# A minibinder for a putative zinc peptidase

The target is a putative Zn peptidase from Gottschalkia purinilytica.

Target sequence: MTLEEVIPVKQTNFLEDKANLILVRNSIIHPYQINLHKIIRNLGNIRVLCMDQDSRVIIRQSSAIIIINNKLPPKEQNQELAEELSHIILHCGNQVKYKKDIILDKQESQAKRMSAYLLCPMFMLKNVKIMENTYLMIEELAELFNVTYEFMEYRLSLIFGQDLNLIVHHKQNFYGYIPIE

Starting binder, 69 residues: QEDLLDILRALLDFFLGHFKDDATNEAYKAFIRAFSRLEDRVRSSDGVSEETEEPAFAFFLDFIFEAMQ

In silico complex, binder last:
């Protein structure tokens, strides 16, 4: 039995469809193949700089600079890279983040959502095998997709909403579950 | 939050910092003096904002993007 059998929503949205297309065009179809630098190289004209600065993207015409905060742990650096790359993919304005308003906050929310679709895509999540009458551990999913627990929890909340009020798990404990009904 | 001046300084140091020790590179020195004048204008109490200086910020950003080519 696979995770697809418990997912309540079958229809994807525009952001999800765009992320899936990018992954497939880059021959990324399994979690271990997820490689944002491969996508960046194929887009072209993007420079990634790791430095002691808040992560952001600067887009000029057909080129971009992505800055990644080098003080973050590796998983968090990759998650921020996905978010900044998402700004480029969505063609959201100049991303120098010294001012905020409602329009800028909406662009940040879309980029955050797309980063989750790129790193934890639905078509890969659907294929995760689960035992009948068992719990799905969020920590095990996070490990499979090489993201933090909190990032996978956010990703799953986009699928299950508040019904994801489902549970702490440690790999030795079955307190975390997704409703299978 | 970092302001745009801090970001530009960091990028200039990253791409052009190796010229810092070249005492004969007059183009680098003139360029850095121009950026320092922008910093002084924006940080002064005369009310000049980063938005008012947008053409100057665009100039330095365009130069950085050309250099990363």
């Amino acid at each position: 039995m696979t995770l697809e059998e418990v997912i309540p929503v079958k229809q994807t949205n525009f952001l999800e469809d765009k992320a899936n297309l990018i992954l497939v065009r880059n021959s990324i179809i399994h979690p271990y193949q997820i490689n944002l630098h491969k996508i960046i190289r194929n887009l072209g004209n993007i420079r990634v700089l790791c430095m002691d600065q808040d992560s952001r993207v600067i887009i000029r015409q057909s080129s971009a600079i992505i800055i990644i905060n080098n003080k973050l742990p590796p998983k968090e650096q990759n998650q921020e890279l996905a978010e900044e790359l998402s700004h480029i993919i969505l063609h959201c304005g100049n991303q120098v983040k010294y001012k905020k308003d409602i329009i800028l906050d909406k662009q940040e929310s879309q980029a955050k959502r797309m980063s989750a679709y790129l790193l934890c895509p639905m078509f890969m999540l659907k294929n995760v095998k689960i035992m009948e009458n068992t719990y799905l551990m969020i920590e095990e999913l996070a490990e499979l997709f090489n993201v933090t627990y909190e990032f996978m929890e956010y990703r799953l909340s986009l699928i299950f909403g508040q019904d994801l009020n489902l549970i702490v798990h440690h790999k030795q404990n079955f307190y975390g579950y997704i409703p299978i009904e | 939050q970092e302001d745009l001046l801090d970001i530009l300084r960091a990028l200039l140091d990253f791409f052009l910092g190796h010229f810092k020790d070249d005492a004969t590179n007059e183009a680098y020195k003139a360029f850095i003096r121009a950026f320092s004048r922008l910093e002084d204008r924006v940080r002064s109490s005369d009310g000049v904002s980063e938005e008012t200086e947008e053409p100057a910020f665009a100039f330095f950003l365009d130069f950085i993007f050309e250099a990363m080519q």

The site lies mostly on the target's β-strands, where nonpolar Leu49, Met51, Ile58, Ile65 and Ile67 are accompanied by Arg47, Arg56, Arg60, Ser63 and the loop residue Gln53. The binder meets it chiefly with helices 1 and 3. All structures and outcomes here are computed predictions, and no binding has been measured. Each round mutates the parent, the best binder so far.

Round 1. Glu2→Gly with Phe65→Ser leaves a weaker predicted binder. In the parent, Glu2 has no lasting contact, while Phe65 on helix 3 lies against target Ile58, Arg60, Ser63, Ala64 and Ile65. Losing that ring is the likelier cause, although the variant cannot be placed reliably.

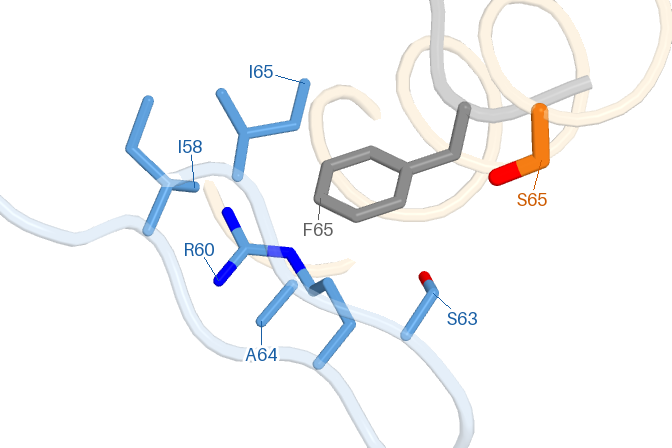
Phe65→Ser beside target Ile58, Arg60 and Ile65, with the old side chain gray, the new one orange and target residues blue. In every panel, a dashed line is a polar contact in that particular model; the text follows the consensus of the predictions, so the two can differ.

Round 2. With Ile7→Leu and Leu11→Glu, the modelled interaction suffers. On the parent's helix 1, Ile7 meets target Arg56, and Leu11 grazes target Leu49, Ile58, Ile65 and Ile67. A carboxylate probably suits those nonpolar neighbours poorly, but the pose is uncertain and either mutation could contribute.

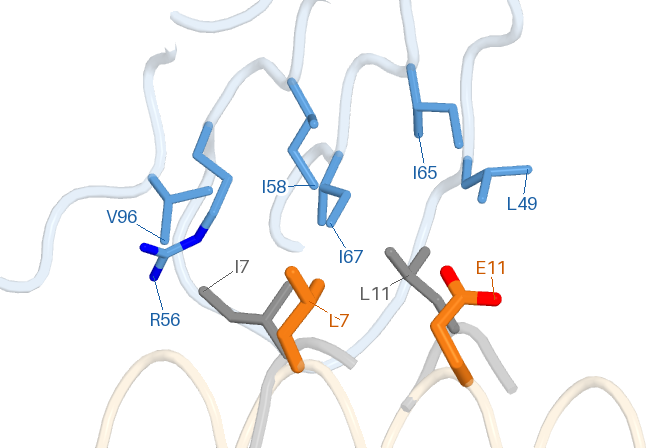
Leu11→Glu and Ile7→Leu, overlaid on the parent's pose, near target Leu49, Arg56, Ile58, Ile65 and Ile67.

Round 3. The predicted effect of Phe14→Trp, Ile64→Val and Gln69→Asn is to reduce binding. Beforehand, Phe14 rests on target Leu49, binder Ile64 skims target Ile65, and the terminal Gln69 has no regular partner. Without a dependable pose, the loss cannot be traced to one change.

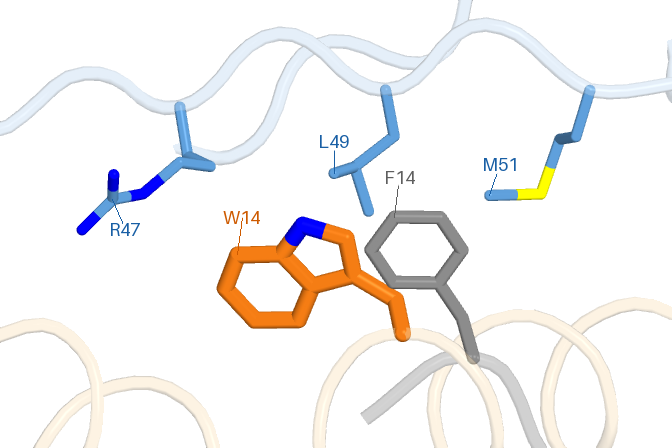
Phe14→Trp near target Arg47, Leu49 and Met51.

Round 4. Glu2→Pro, Glu50→Gln and Met68→Ala give a stronger predicted binder, which becomes the parent. The pose shifts, and Ala68 on helix 3 keeps methionine's contacts with target Arg47 and Ile65 while adding a backbone hydrogen bond to Arg47. Binder position 50 leaves target Tyr98, and position 2 stays free. The small alanine may allow a closer approach, though its share is not isolated.

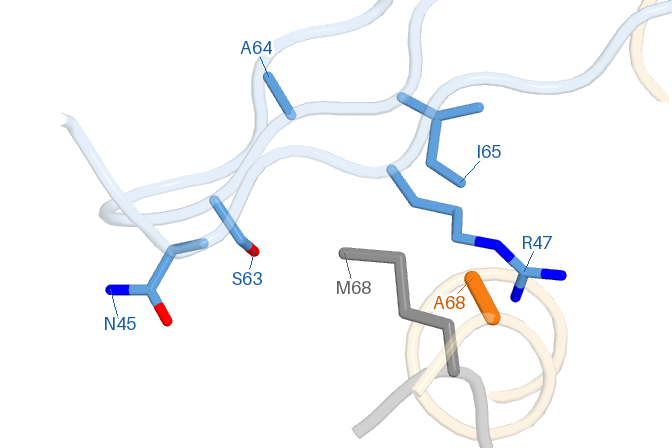
Met68→Ala near target Asn45, Arg47 and Ile65.

Round 5. With Leu61→Trp, the computed interaction benefits, and the mutation is kept. On helix 3, leucine meets only target Arg60, whereas tryptophan also covers Ile58, Ser63, Ala64 and Ile65 and hydrogen-bonds to Ser63. A broad ring bearing an NH donor seems well matched to this partly polar surface. As the binder resettles, its Phe57 reaches target Arg60, and its Phe65 trades target Ile58 for Asn45 and a backbone hydrogen bond to Arg47. Binder Phe14 leaves target Leu49, and binder Asp62 loses its salt bridge to Arg60.

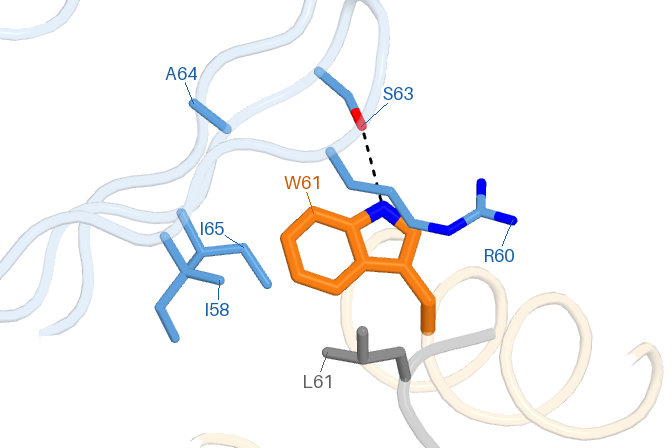
Leu61→Trp with target Ile58, Arg60, Ser63, Ala64 and Ile65.

Round 6. What Ala10→Ser does to predicted binding is improve it. Alanine on helix 1 only brushes target Met51 and Gln53, while serine hydrogen-bonds to Gln53. Giving that amide a partner with little added bulk plausibly explains the gain, and Ser10 joins the parent.

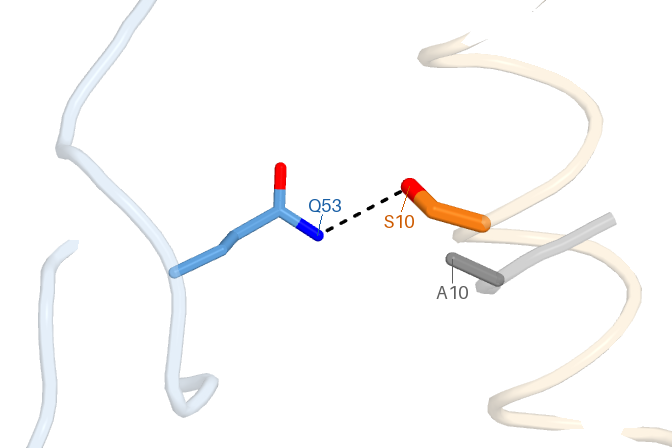
Ala10→Ser beside target Gln53.

Round 7. Gln1→Gly with Ile7→Leu leaves a far weaker predicted binder. Position 1 has no stable contact in either form. Ile7 touches target Arg56 and Ile58, but leucine retains only Ile58. Binder Leu4 also parts from Ile58, and a new salt bridge from binder Glu54 to target Arg60 apparently fails to compensate.

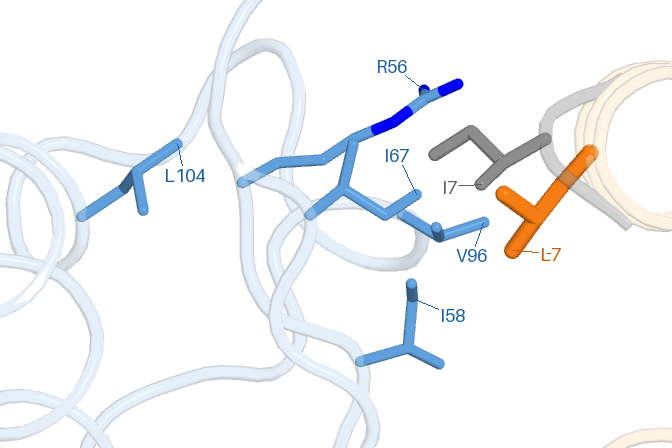
Ile7→Leu near target Arg56, Ile58 and Ile67.

Round 8. With Ile7→Leu alone, the modelled interaction suffers. Here leucine keeps target Arg56 and Ile58 and adds Ile67, so the contacts do not explain the decline. Isoleucine's particular shape may fit better. The steeper drop in round 7 suggests that Gln1→Gly also carries a cost there.

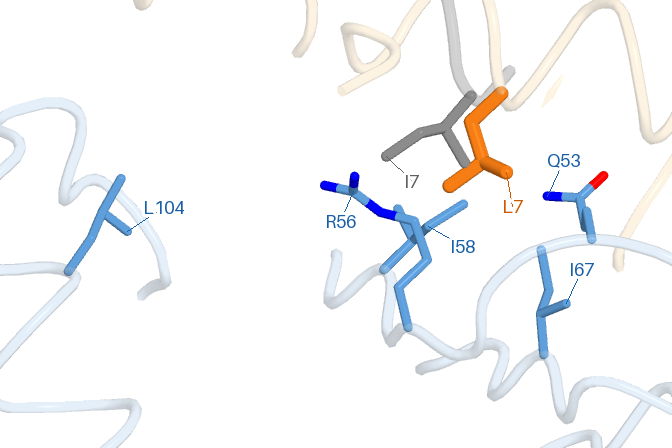
Ile7→Leu with target Gln53, Arg56, Ile58 and Ile67.

Round 9. The expected effect of Ile7→Val with Phe14→Leu is to reduce binding sharply. Valine preserves the contacts with target Arg56 and Ile58, but Leu14 loses phenylalanine's hold on target Met51. Both side chains shrink, perhaps loosening helix 1, despite new contacts from binder Pro2 and Asp3 to target Arg56 and Lys97, respectively.

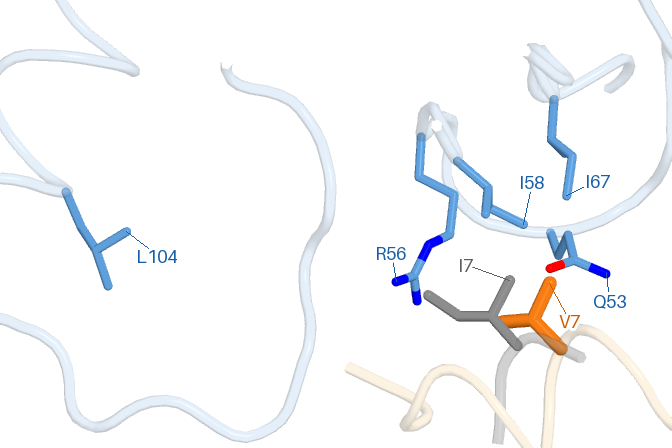
Ile7→Val near target Gln53, Arg56 and Ile58.

Round 10. Ile7→Asp, Phe65→Leu and Gln69→Glu make a much weaker predicted binder, with no trustworthy pose. A charge replaces the hydrocarbon beside target Ile58, and the ring against target Asn45, Arg47, Ser63 and Ile65 disappears. Either could hurt, while the parent's Gln69 has only a glancing contact with target Arg47.

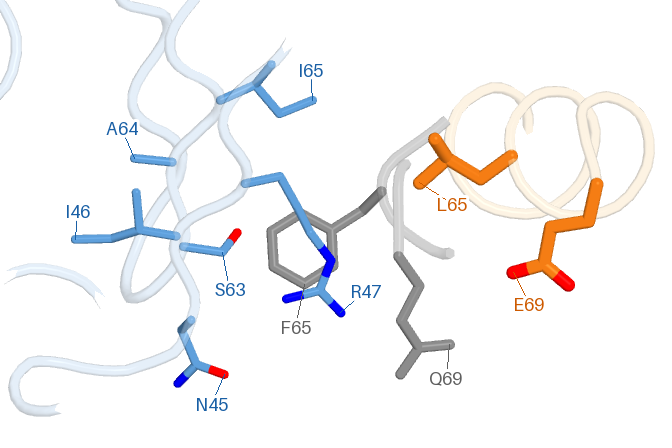
Phe65→Leu and Gln69→Glu, overlaid on the parent's pose, near target Asn45, Arg47, Ser63 and Ile65.

Round 11. With Phe14→Trp, the computed interaction suffers greatly. Tryptophan keeps target Met51 and adds Leu49, but binder Leu4 and Phe57 lose target Ile58 and Arg60, respectively. The larger ring appears to gain local contact at the expense of the wider fit, even though binder Glu54 now pairs with Arg60.

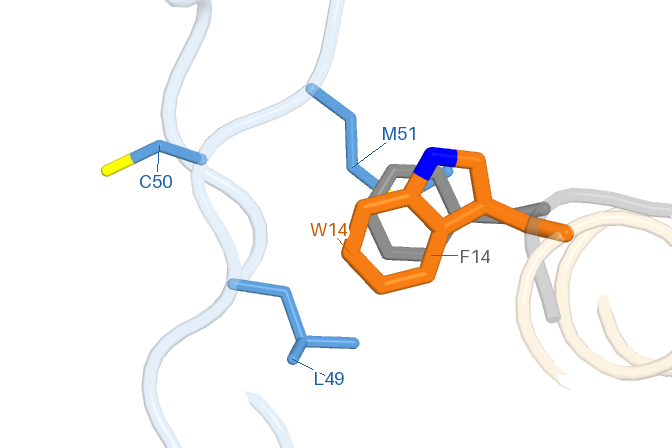
Phe14→Trp with target Leu49, Cys50 and Met51.

Round 12. Relative to the parent, Phe15→Trp with Gln69→Glu reduces predicted binding severely. Glu69 forms a salt bridge with target Arg47, but position 15 on helix 1 loses target Leu49. The binder shifts, again giving up its Leu4 and Phe57 contacts as its Glu54 pairs with target Arg60. Charge pairs seem a poor exchange for this packing.

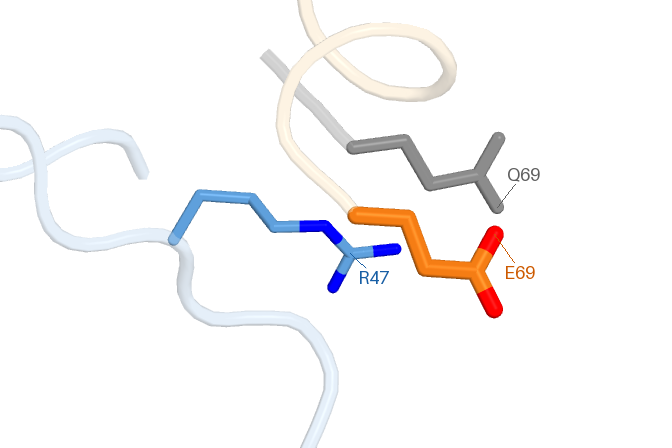
Gln69→Glu beside target Arg47.

Round 13. Asp6→Ser leaves a binder predicted to be about equally good. Neither residue at this helix 1 position engages the target consistently, which probably explains why the charge matters little. The parent is retained.

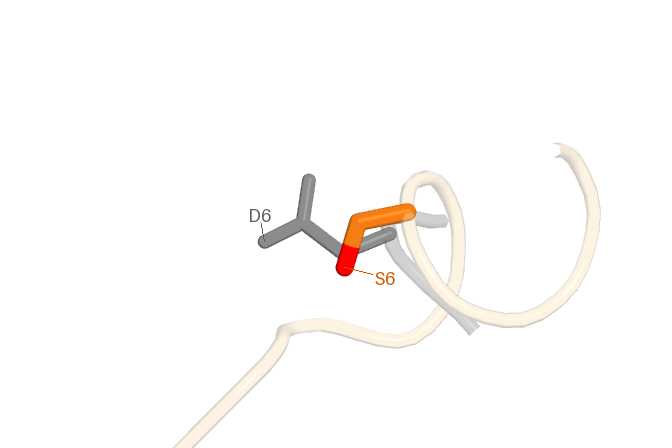
Asp6→Ser, with no target residue near enough to draw.

Round 14. With Phe14→Trp, Ala58→Asp and Ala68→Leu, the modelled interaction suffers. Each gains locally: Trp14 adds target Leu49, Leu68 adds target Ile65, and Asp58 on helix 3 forms a salt bridge with target Arg60 and a hydrogen bond to target Gln61. Yet the binder moves, and its Leu4, Phe15 and Phe57 lose their partners. The resemblance to round 11 suggests that Trp14 contributes.

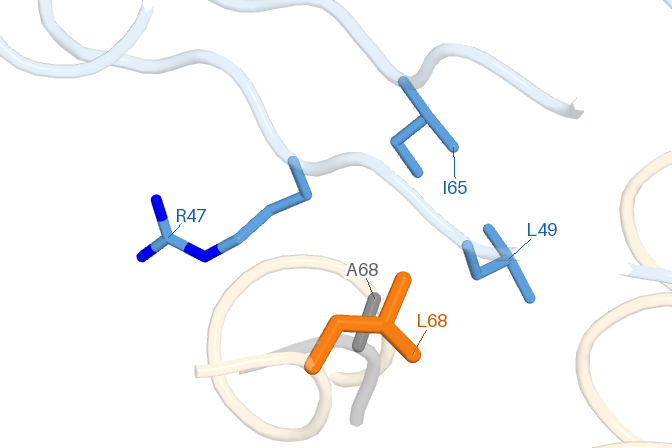
Ala68→Leu with target Arg47, Leu49 and Ile65.

Round 15. What Trp61→Met and Phe65→Asn do to expected binding is reduce it drastically. The parent's two rings both lie against target Ser63 and Ile65, and the variant has no reliable placement. A flexible thioether and a small amide presumably cannot replace so much aromatic surface.

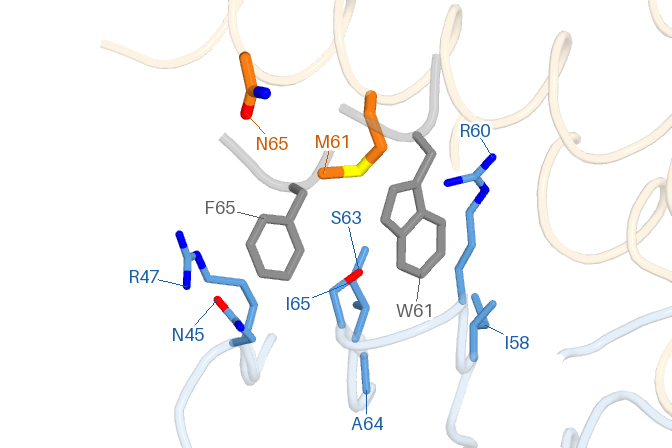
Trp61→Met and Phe65→Asn, overlaid on the parent's pose, near target Arg47, Ile58, Arg60, Ser63 and Ile65.

Round 16. Leu11→Met with Gln69→Asn yields a stronger predicted binder, and both are kept. Met11 retains leucine's contacts with target Met51 and Ile67 and extends to Leu49 and Ile65, perhaps because an unbranched chain adapts well to this nonpolar patch. Asn69 settles against target Arg47, which glutamine only grazes. Either mutation may supply the gain.

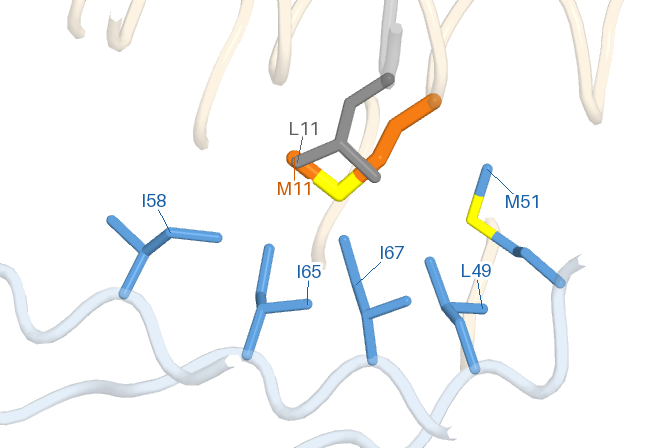
Leu11→Met among target Leu49, Met51, Ile58, Ile65 and Ile67.

The best design carries Glu2→Pro, Ala10→Ser, Leu11→Met, Glu50→Gln, Leu61→Trp, Met68→Ala and Gln69→Asn. It is predicted to bind far better than the starting design, with a confidently modelled interface.

Final sequence: QPDLLDILRSMLDFFLGHFKDDATNEAYKAFIRAFSRLEDRVRSSDGVSQETEEPAFAFFWDFIFEAAN

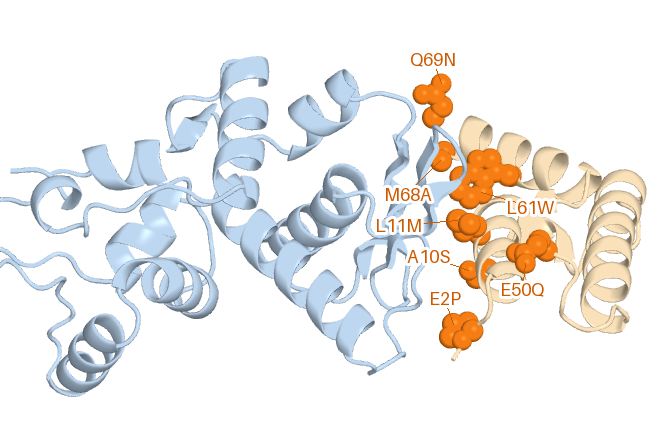
The final complex, with the target pale blue, the binder pale orange and side chains that differ from the start as orange spheres.

Against this target, the predictions favor two helices presenting closely fitted, mostly nonpolar side chains. On the binder's helix 3, they favor large aromatics, Trp61 and Phe65, over target Ser63 and Ile65, supported by binder Phe57 and Ile64. A small Ala68 and a neutral Asn69 suit target Arg47, although neither is tested alone.

On helix 1, they favor isoleucine at 7 against target Arg56 and Ile58, a small hydrogen-bonding serine at 10 for target Gln53, and a flexible nonpolar chain at 11. Phenylalanines at 14 and 15 cover target Met51 and Leu49, and binder Leu4 adds to the packing on target Ile58.

The clearest things to avoid are leucine at 7 and tryptophan at 14. Combined mutations also argue against acids at 7 or 11, leucine at 14, tryptophan at 15, and removing the rings at 61 and 65. Added salt bridges to the target's arginines bring no net predicted gain when existing packing is lost.